Changing a minibinder against a putative ovule protein

The starting design is a helical minibinder of 87 residues: NEIIKELVAAAFATIKKLVKEAKAAAKNGGKPKDVIKEAQEIIEKYEKTLTKLLKENADDEEAREILEILLATFPATEKILNKIAKN

Its target is a putative ovule protein from asterids, or possibly one domain of it: MDMHIHLSYCTPSGFRLLAANYLETREHKLFKQIEELIETAMVTPAEVAEQLLKEDEVDVSLNGLISFLHVKIKEKEEAKSKKVEATELETNQKKGSDEKGIEENLEEKKITK

Predicted structure:
């Protein structure tokens, strides 16, 4: 299982630390939105720092981070959907040939159905 | 620990400055590699110092958390500098 420990994910307080130090900003109208997104996006402090270092202007940096977080959330939702879809196909198709490699003929297994 | 907090703030400020200087060197069509090499040496010294402080202050949870967050950002800094060096 390729799980990373929870210390790998940035927390809202970790984000505030990075913003205070990189942007010299302790309060901003976008912080509440970013903190909520960070709870869902499961991103690392390194990923957050990379976004905050891209631009020097505070509003541009924070909006860039918001866009990045939305992309990450969407990527995780797409990955979850693919996992569910694969599981459903495997469960609903309890035929030996379908589970074993579709056309056994030839192809790459399996992978594509 | 106020000394660790000040060192961490100085490290953040230094990293921000070094990245900004590397970006400026690349835009001017100059030689960003020299600027980036110097930045990497400075960052490496910070990484060693902060890692030692983390080990020495493992029982101070606040200091540990701050040091861990800063150290976790170093791979992103190296990635940014390496990308600038390629351009």
């Amino acid at each position: 299982m390729d799980m990373h420990i929870h210390l790998s994910y940035c927390t809202p307080s970790g984000f505030r630390l990075l913003a205070a130090n990189y942007l010299e900003t302790r309060e901003h109208k976008l912080f509440k939105q970013i903190e909520e997104l960070i709870e869902t996006a499961m991103v690392t402090p390194a990923e957050v720092a990379e976004q905050l270092l891209k631009e020097d202007e505070v509003d541009v940096s924070l909006n860039g981070l918001i866009s990045f977080l939305h992309v990450k959330i969407k990527e995780k939702e797409e990955a979850k959907s693919k996992k569910v879809e694969a599981t459903e196909l495997e469960t609903n198709q309890k035929k030996g040939s379908d589970e074993k490699g579709i056309e056994e003929n030839l192809e790459e297994k399996k992978i594509t159905k | 620990n106020e000394i660790i907090k000040e060192l961490v703030a100085a490290a953040f400020a230094t990293i921000k400055k070094l990245v900004k200087e590397a970006k400026a060197a690349a835009k001017n069509g100059g030689k960003p590699k020299d600027v980036i090499k110097e930045a990497q040496e400075i960052i490496e010294k910070y990484e060693k110092t902060l890692t030692k402080l983390l080990k020495e202050n493992a029982d101070d949870e606040e200091a540990r958390e701050i040091l861990e967050i800063l150290l976790a950002t170093f791979p992103a800094t190296e990635k940014i500098l390496n990308k600038i060096a390629k351009n």

On binder helix 1, F12 and K16 rest against target Y22, and K23 reaches the backbone of target L53 and K54. Helix 3 lies across target L17, L18, P45, A46, A49, E50 and L53. All structures and outcomes are computed rather than measured, with each comparison reflecting how a structure prediction model rates the variant's interface.

Problem: Round 1 makes the binder changes E65->D and T73->A. E65 grazes target S13, and T73 rests on target P45 and A49. How does the variant compare?

Solution: It scores below the start, which remains the parent sequence, the best so far. No reliable pose emerges; alanine may be too small to fill threonine's place.

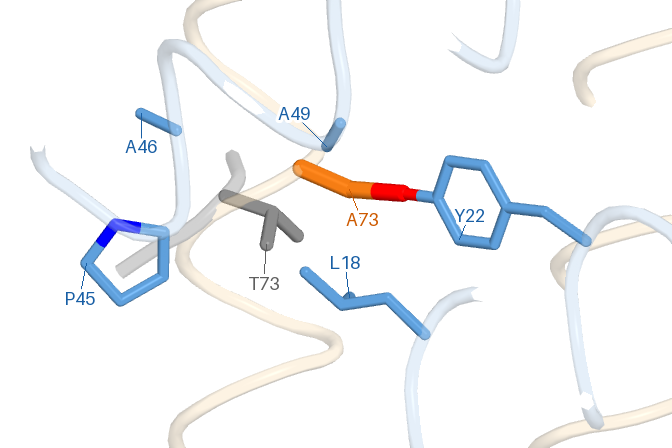
T73->A, with the old side chain gray, the new one orange, and target residues including P45 and A49 blue. In every panel, a dashed line is a polar contact in that particular model; the text follows the consensus of the predictions, so the two can differ.

Problem: Round 2 tries K23->L and I80->Y. K23 hydrogen-bonds to the target backbone, and I80 touches target E50 and L53. What happens?

Solution: The pair scores below the parent, with an uncertain pose. Leucine cannot make lysine's side-chain hydrogen bonds, and tyrosine may crowd the site.

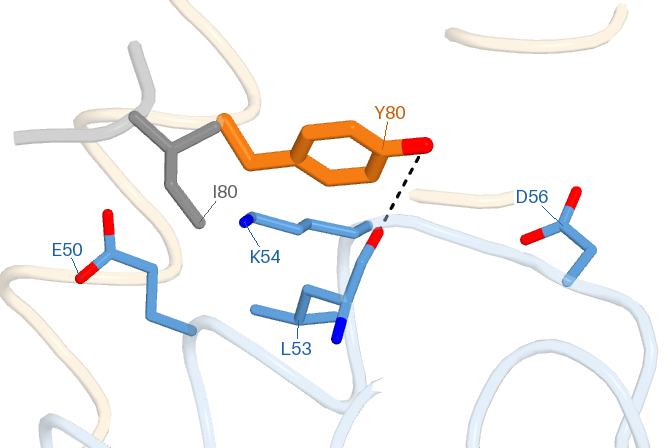
I80->Y beside target E50 and L53.

Problem: Round 3 combines F12->W, A72->V and I80->L. F12 contacts target L18, N21 and Y22, A72 meets target P45, and I80 meets target E50 and L53. How does it fare?

Solution: It scores below the parent and cannot be placed confidently. Extra bulk at position 12 or 72 may hold the surfaces apart.

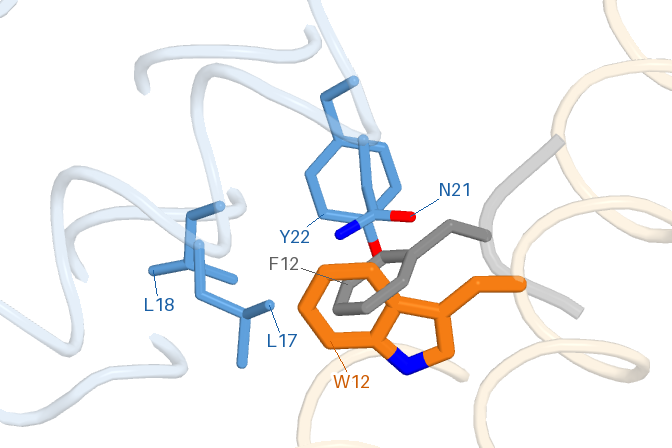
F12->W beside target L18, N21 and Y22.

Problem: Round 4 brings F12->M, K16->R, Q40->F and A63->L. F12 and K16 share target Y22; the others lack steady contacts. What follows?

Solution: It scores about level with the parent and is not kept. M12 touches target L17, N21 and Y22, while R16 and K23 gain salt bridges to target E24 and D56, respectively. Such bridges may add little where water competes.

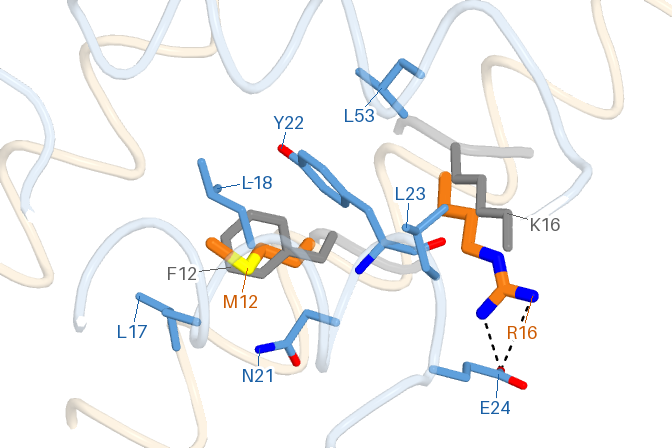
K16->R and F12->M near target N21, Y22 and E24.

Problem: Round 5 makes A9->G, F12->W, K16->Q and K83->P. A9 grazes target N21, F12 and K16 touch target Y22, and K83 pairs with target E50. What results?

Solution: The variant scores far below the parent, without a dependable pose. Proline removes a salt-bridging charge and, like glycine, may destabilize a helix.

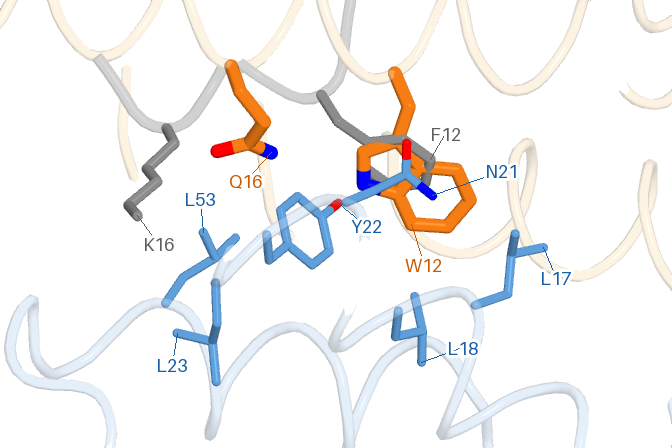
F12->W and K16->Q near target N21 and Y22.

Problem: Round 6 tries F12->L and K16->M, both at contacts with target Y22, plus Q40->H outside the interface. Where does it land?

Solution: It scores below the parent. The pose is uncertain, so contacts cannot explain why.

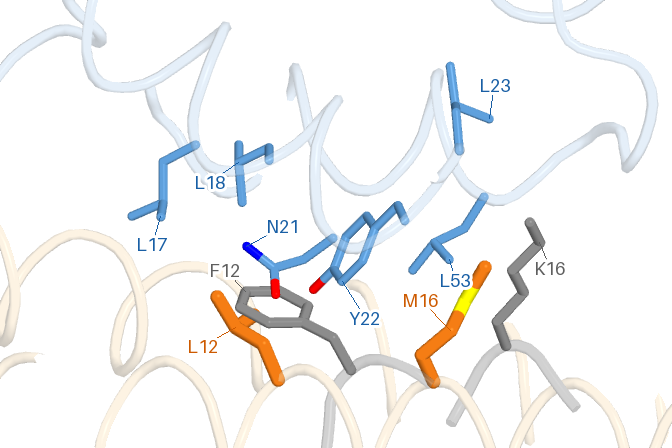
F12->L and K16->M near target L18 and Y22.

Problem: Round 7 combines K16->M, E47->Y, E65->D and A72->G. K16 hydrogen-bonds to the backbone of target Y22, E47 has no steady partner, E65 grazes target S13, and A72 touches target P45. What happens?

Solution: This scores above the parent and replaces it. M16 lies against target Y22 and L53, and G72 makes a backbone-to-backbone hydrogen bond with target A46. Glycine may let helix 3 approach more closely, though no change is isolated.

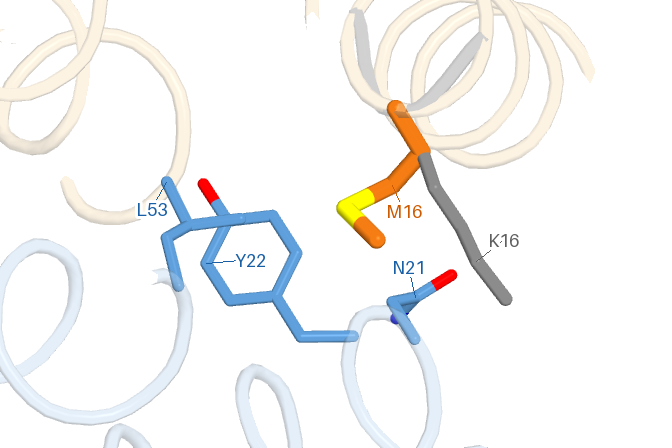
K16->M near target Y22 and L53, with the old binder laid onto the new pose.

Problem: Round 8 pairs F12->L with L71->D. F12 now touches target L17, L18, N21 and Y22; L71 has no steady contact. How does it compare?

Solution: It scores far below the parent, with no reliable pose. Aspartate, charged and poor at forming helices, may unsettle helix 3.

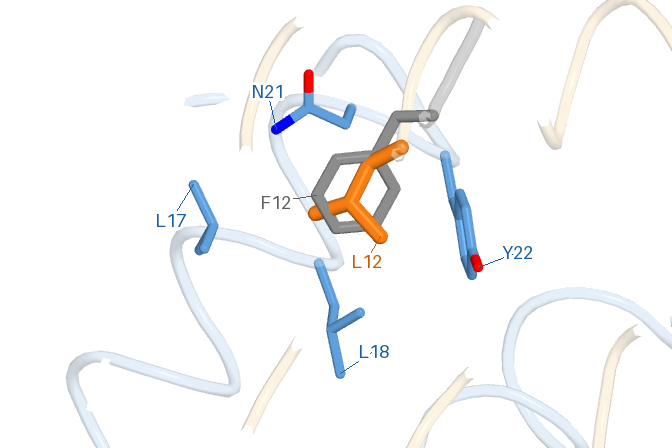
F12->L beside target L17, L18, N21 and Y22.

Problem: Round 9 makes F12->L, M16->I, Y47->F and E68->Q. F12 occupies the same patch, M16 touches target Y22 and L53, E68 touches target L7, and Y47 lacks a partner. What follows?

Solution: It scores about the same as the parent, which stays. L12 and I16 both meet target N21 and Y22, and binder V8 reaches target L17, perhaps offsetting lost contacts.

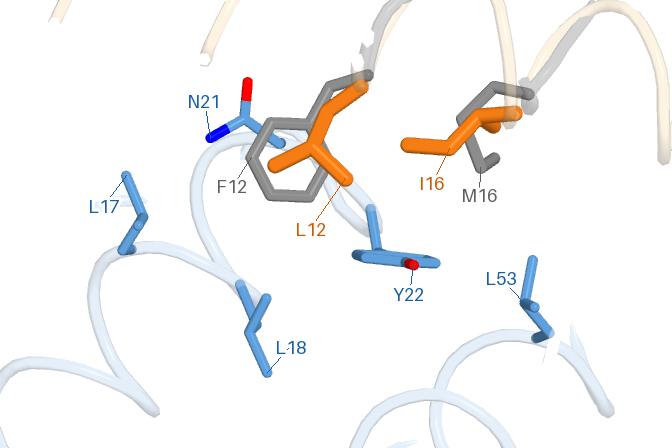
F12->L and M16->I near target N21, Y22 and L53.

Problem: Round 10 tries F12->Y at the patch around target L18, with L54->A and K55->R outside the interface. What results?

Solution: The set scores below the parent. Y12 keeps all of phenylalanine's partners, so the contacts do not explain the drop.

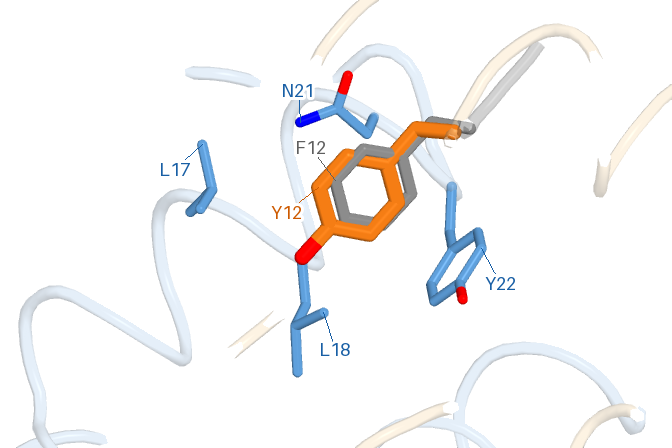
F12->Y beside target L18 and Y22.

Problem: Round 11 makes K52->R and T77->V. Neither old residue steadily touches the target. Where does it land?

Solution: It scores above the parent, and both changes carry forward. V77 grazes target Y22 and L53, and binder I15 and T73 gain packing against target Y22, though M16 leaves target L53. Replacing a hydroxyl with a methyl may suit this nonpolar spot.

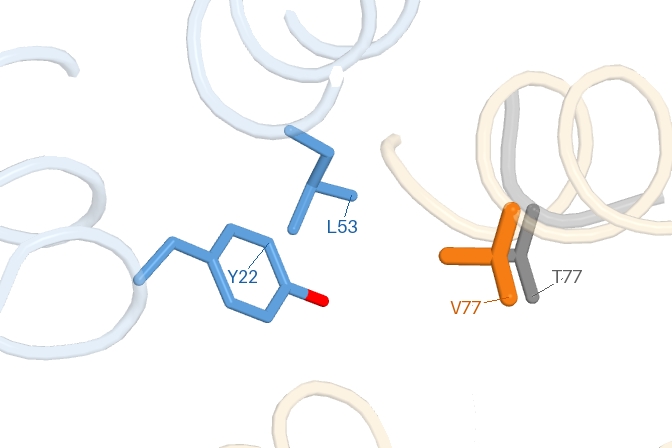
T77->V near target Y22 and L53.

Problem: Round 12 combines I15->V, I66->V, A76->L and V77->F. I15 and V77 border target Y22, I66 touches target L17, and A76 nestles among target A46, A49 and E50. How does it fare?

Solution: It scores far below the parent and has no confident placement. Larger side chains at 76 and 77 may push helix 3 away.

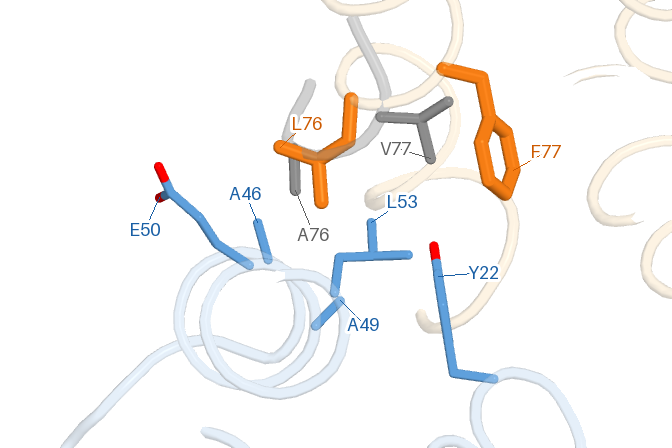
A76->L and V77->F near target Y22, A49 and L53.

Problem: Round 13 makes only I15->E, where isoleucine rests against target Y22. What happens?

Solution: The variant scores above the parent and takes its place. E15 hydrogen-bonds to target Y22, probably through the tyrosine hydroxyl. That seems to outweigh losing T73's packing with target L18 and Y22, and K23's salt bridge to target D56.

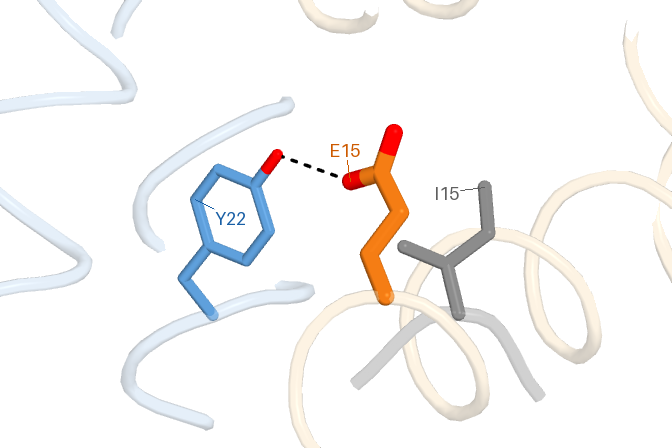
I15->E beside target Y22.

Problem: Round 14 tries F12->L, I69->T and L71->I. F12 and I69 both cover target L17 and L18; L71 lacks a steady partner. What follows?

Solution: It scores below the parent. L12 and T69 retain the old contacts, but smaller, polar threonine may suit the target leucines less well.

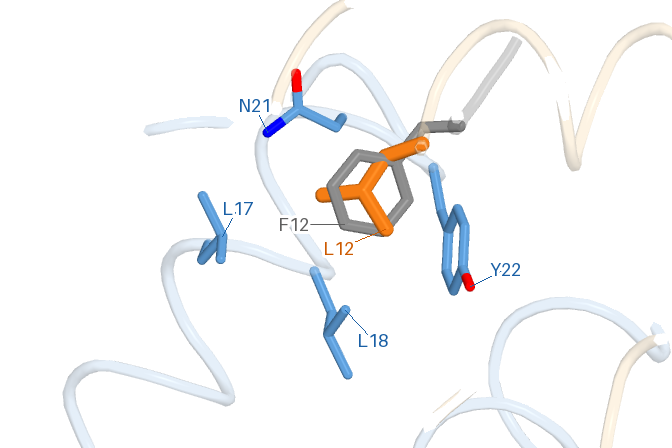
F12->L beside target L17 and L18.

Problem: Round 15 brings A9->M, F12->W, I66->F and K79->L. A9 and F12 border target N21, I66 grazes target L17, and K79 forms a salt bridge with target E50. What results?

Solution: This scores far below the parent, with an unreliable pose. Crowding and the loss of lysine's charge are both plausible causes.

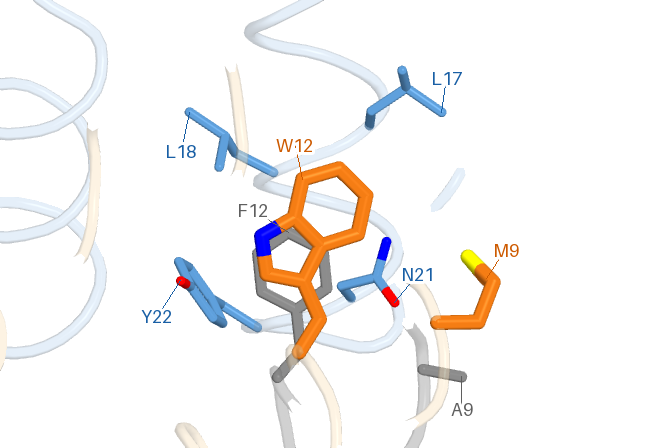
F12->W and A9->M near target L17 and N21.

Problem: Round 16 makes A13->K and Q40->H, at positions without steady target contacts. How does it compare?

Solution: It scores roughly even with the parent and is set aside. Neither new residue engages the target, which may be why.

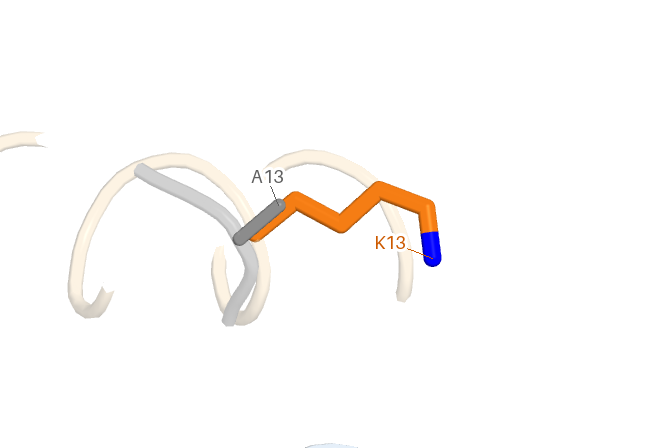
A13->K, with no target residue close enough to draw.

Problem: Round 17 combines F12->L, A13->K and F74->L. Of these, only F12 has steady contacts, with target L17, L18, N21 and Y22. Where does it land?

Solution: It scores above the parent and is kept. L12 holds the same patch, K13 hydrogen-bonds to target N21, M16 regains target L53, and T73 regains target L18. Since K13 found no partner in round 16, the accompanying leucines may help bring it within reach.

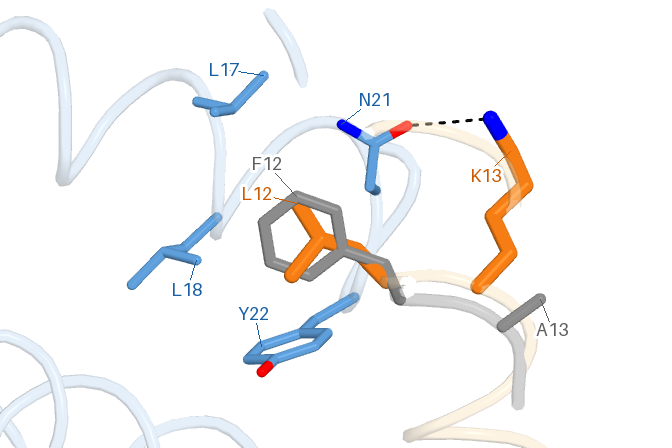
F12->L and A13->K near target N21 and Y22.

The best design carries the changes from rounds 7, 11, 13 and 17, and scores far above the start, with a confidently predicted interface: NEIIKELVAAALKTEMKLVKEAKAAAKNGGKPKDVIKEAQEIIEKYYKTLTRLLKENADDEEARDILEILLGTLPAVEKILNKIAKN

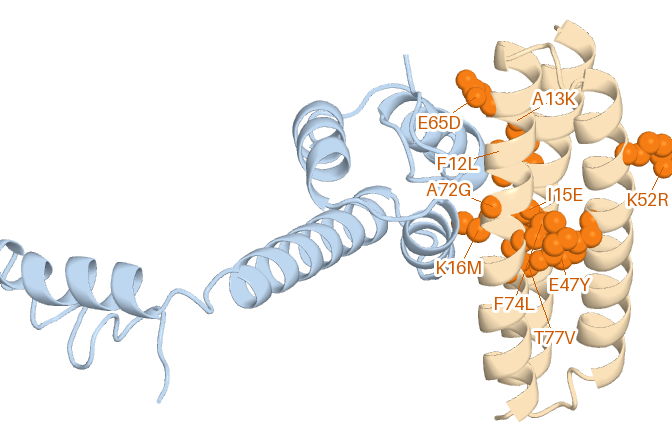
The final complex, with the target pale blue, the binder pale orange, and side chains that differ from the start as orange spheres.

On binder helix 1, the predictions favor nonpolar L12 and M16 around target Y22, bordered by hydrogen bonds from K13 to target N21, E15 to target Y22, and K23 to the target backbone. Only the gain from E15 is shown by a lone change.

On binder helix 3, they favor nonpolar I69 and I80 against target L17 and L53, respectively, with T73 and V77 between them. Small G72 and A76 fit beside target A46, and positively charged K79 and K83 pair with target E50.

The predictions disfavor variants with tryptophan at binder position 12, added bulk at 72 or 76, aspartate at 71, or loss of the lysines at 23, 79 or 83, although each of these is tested only alongside other changes.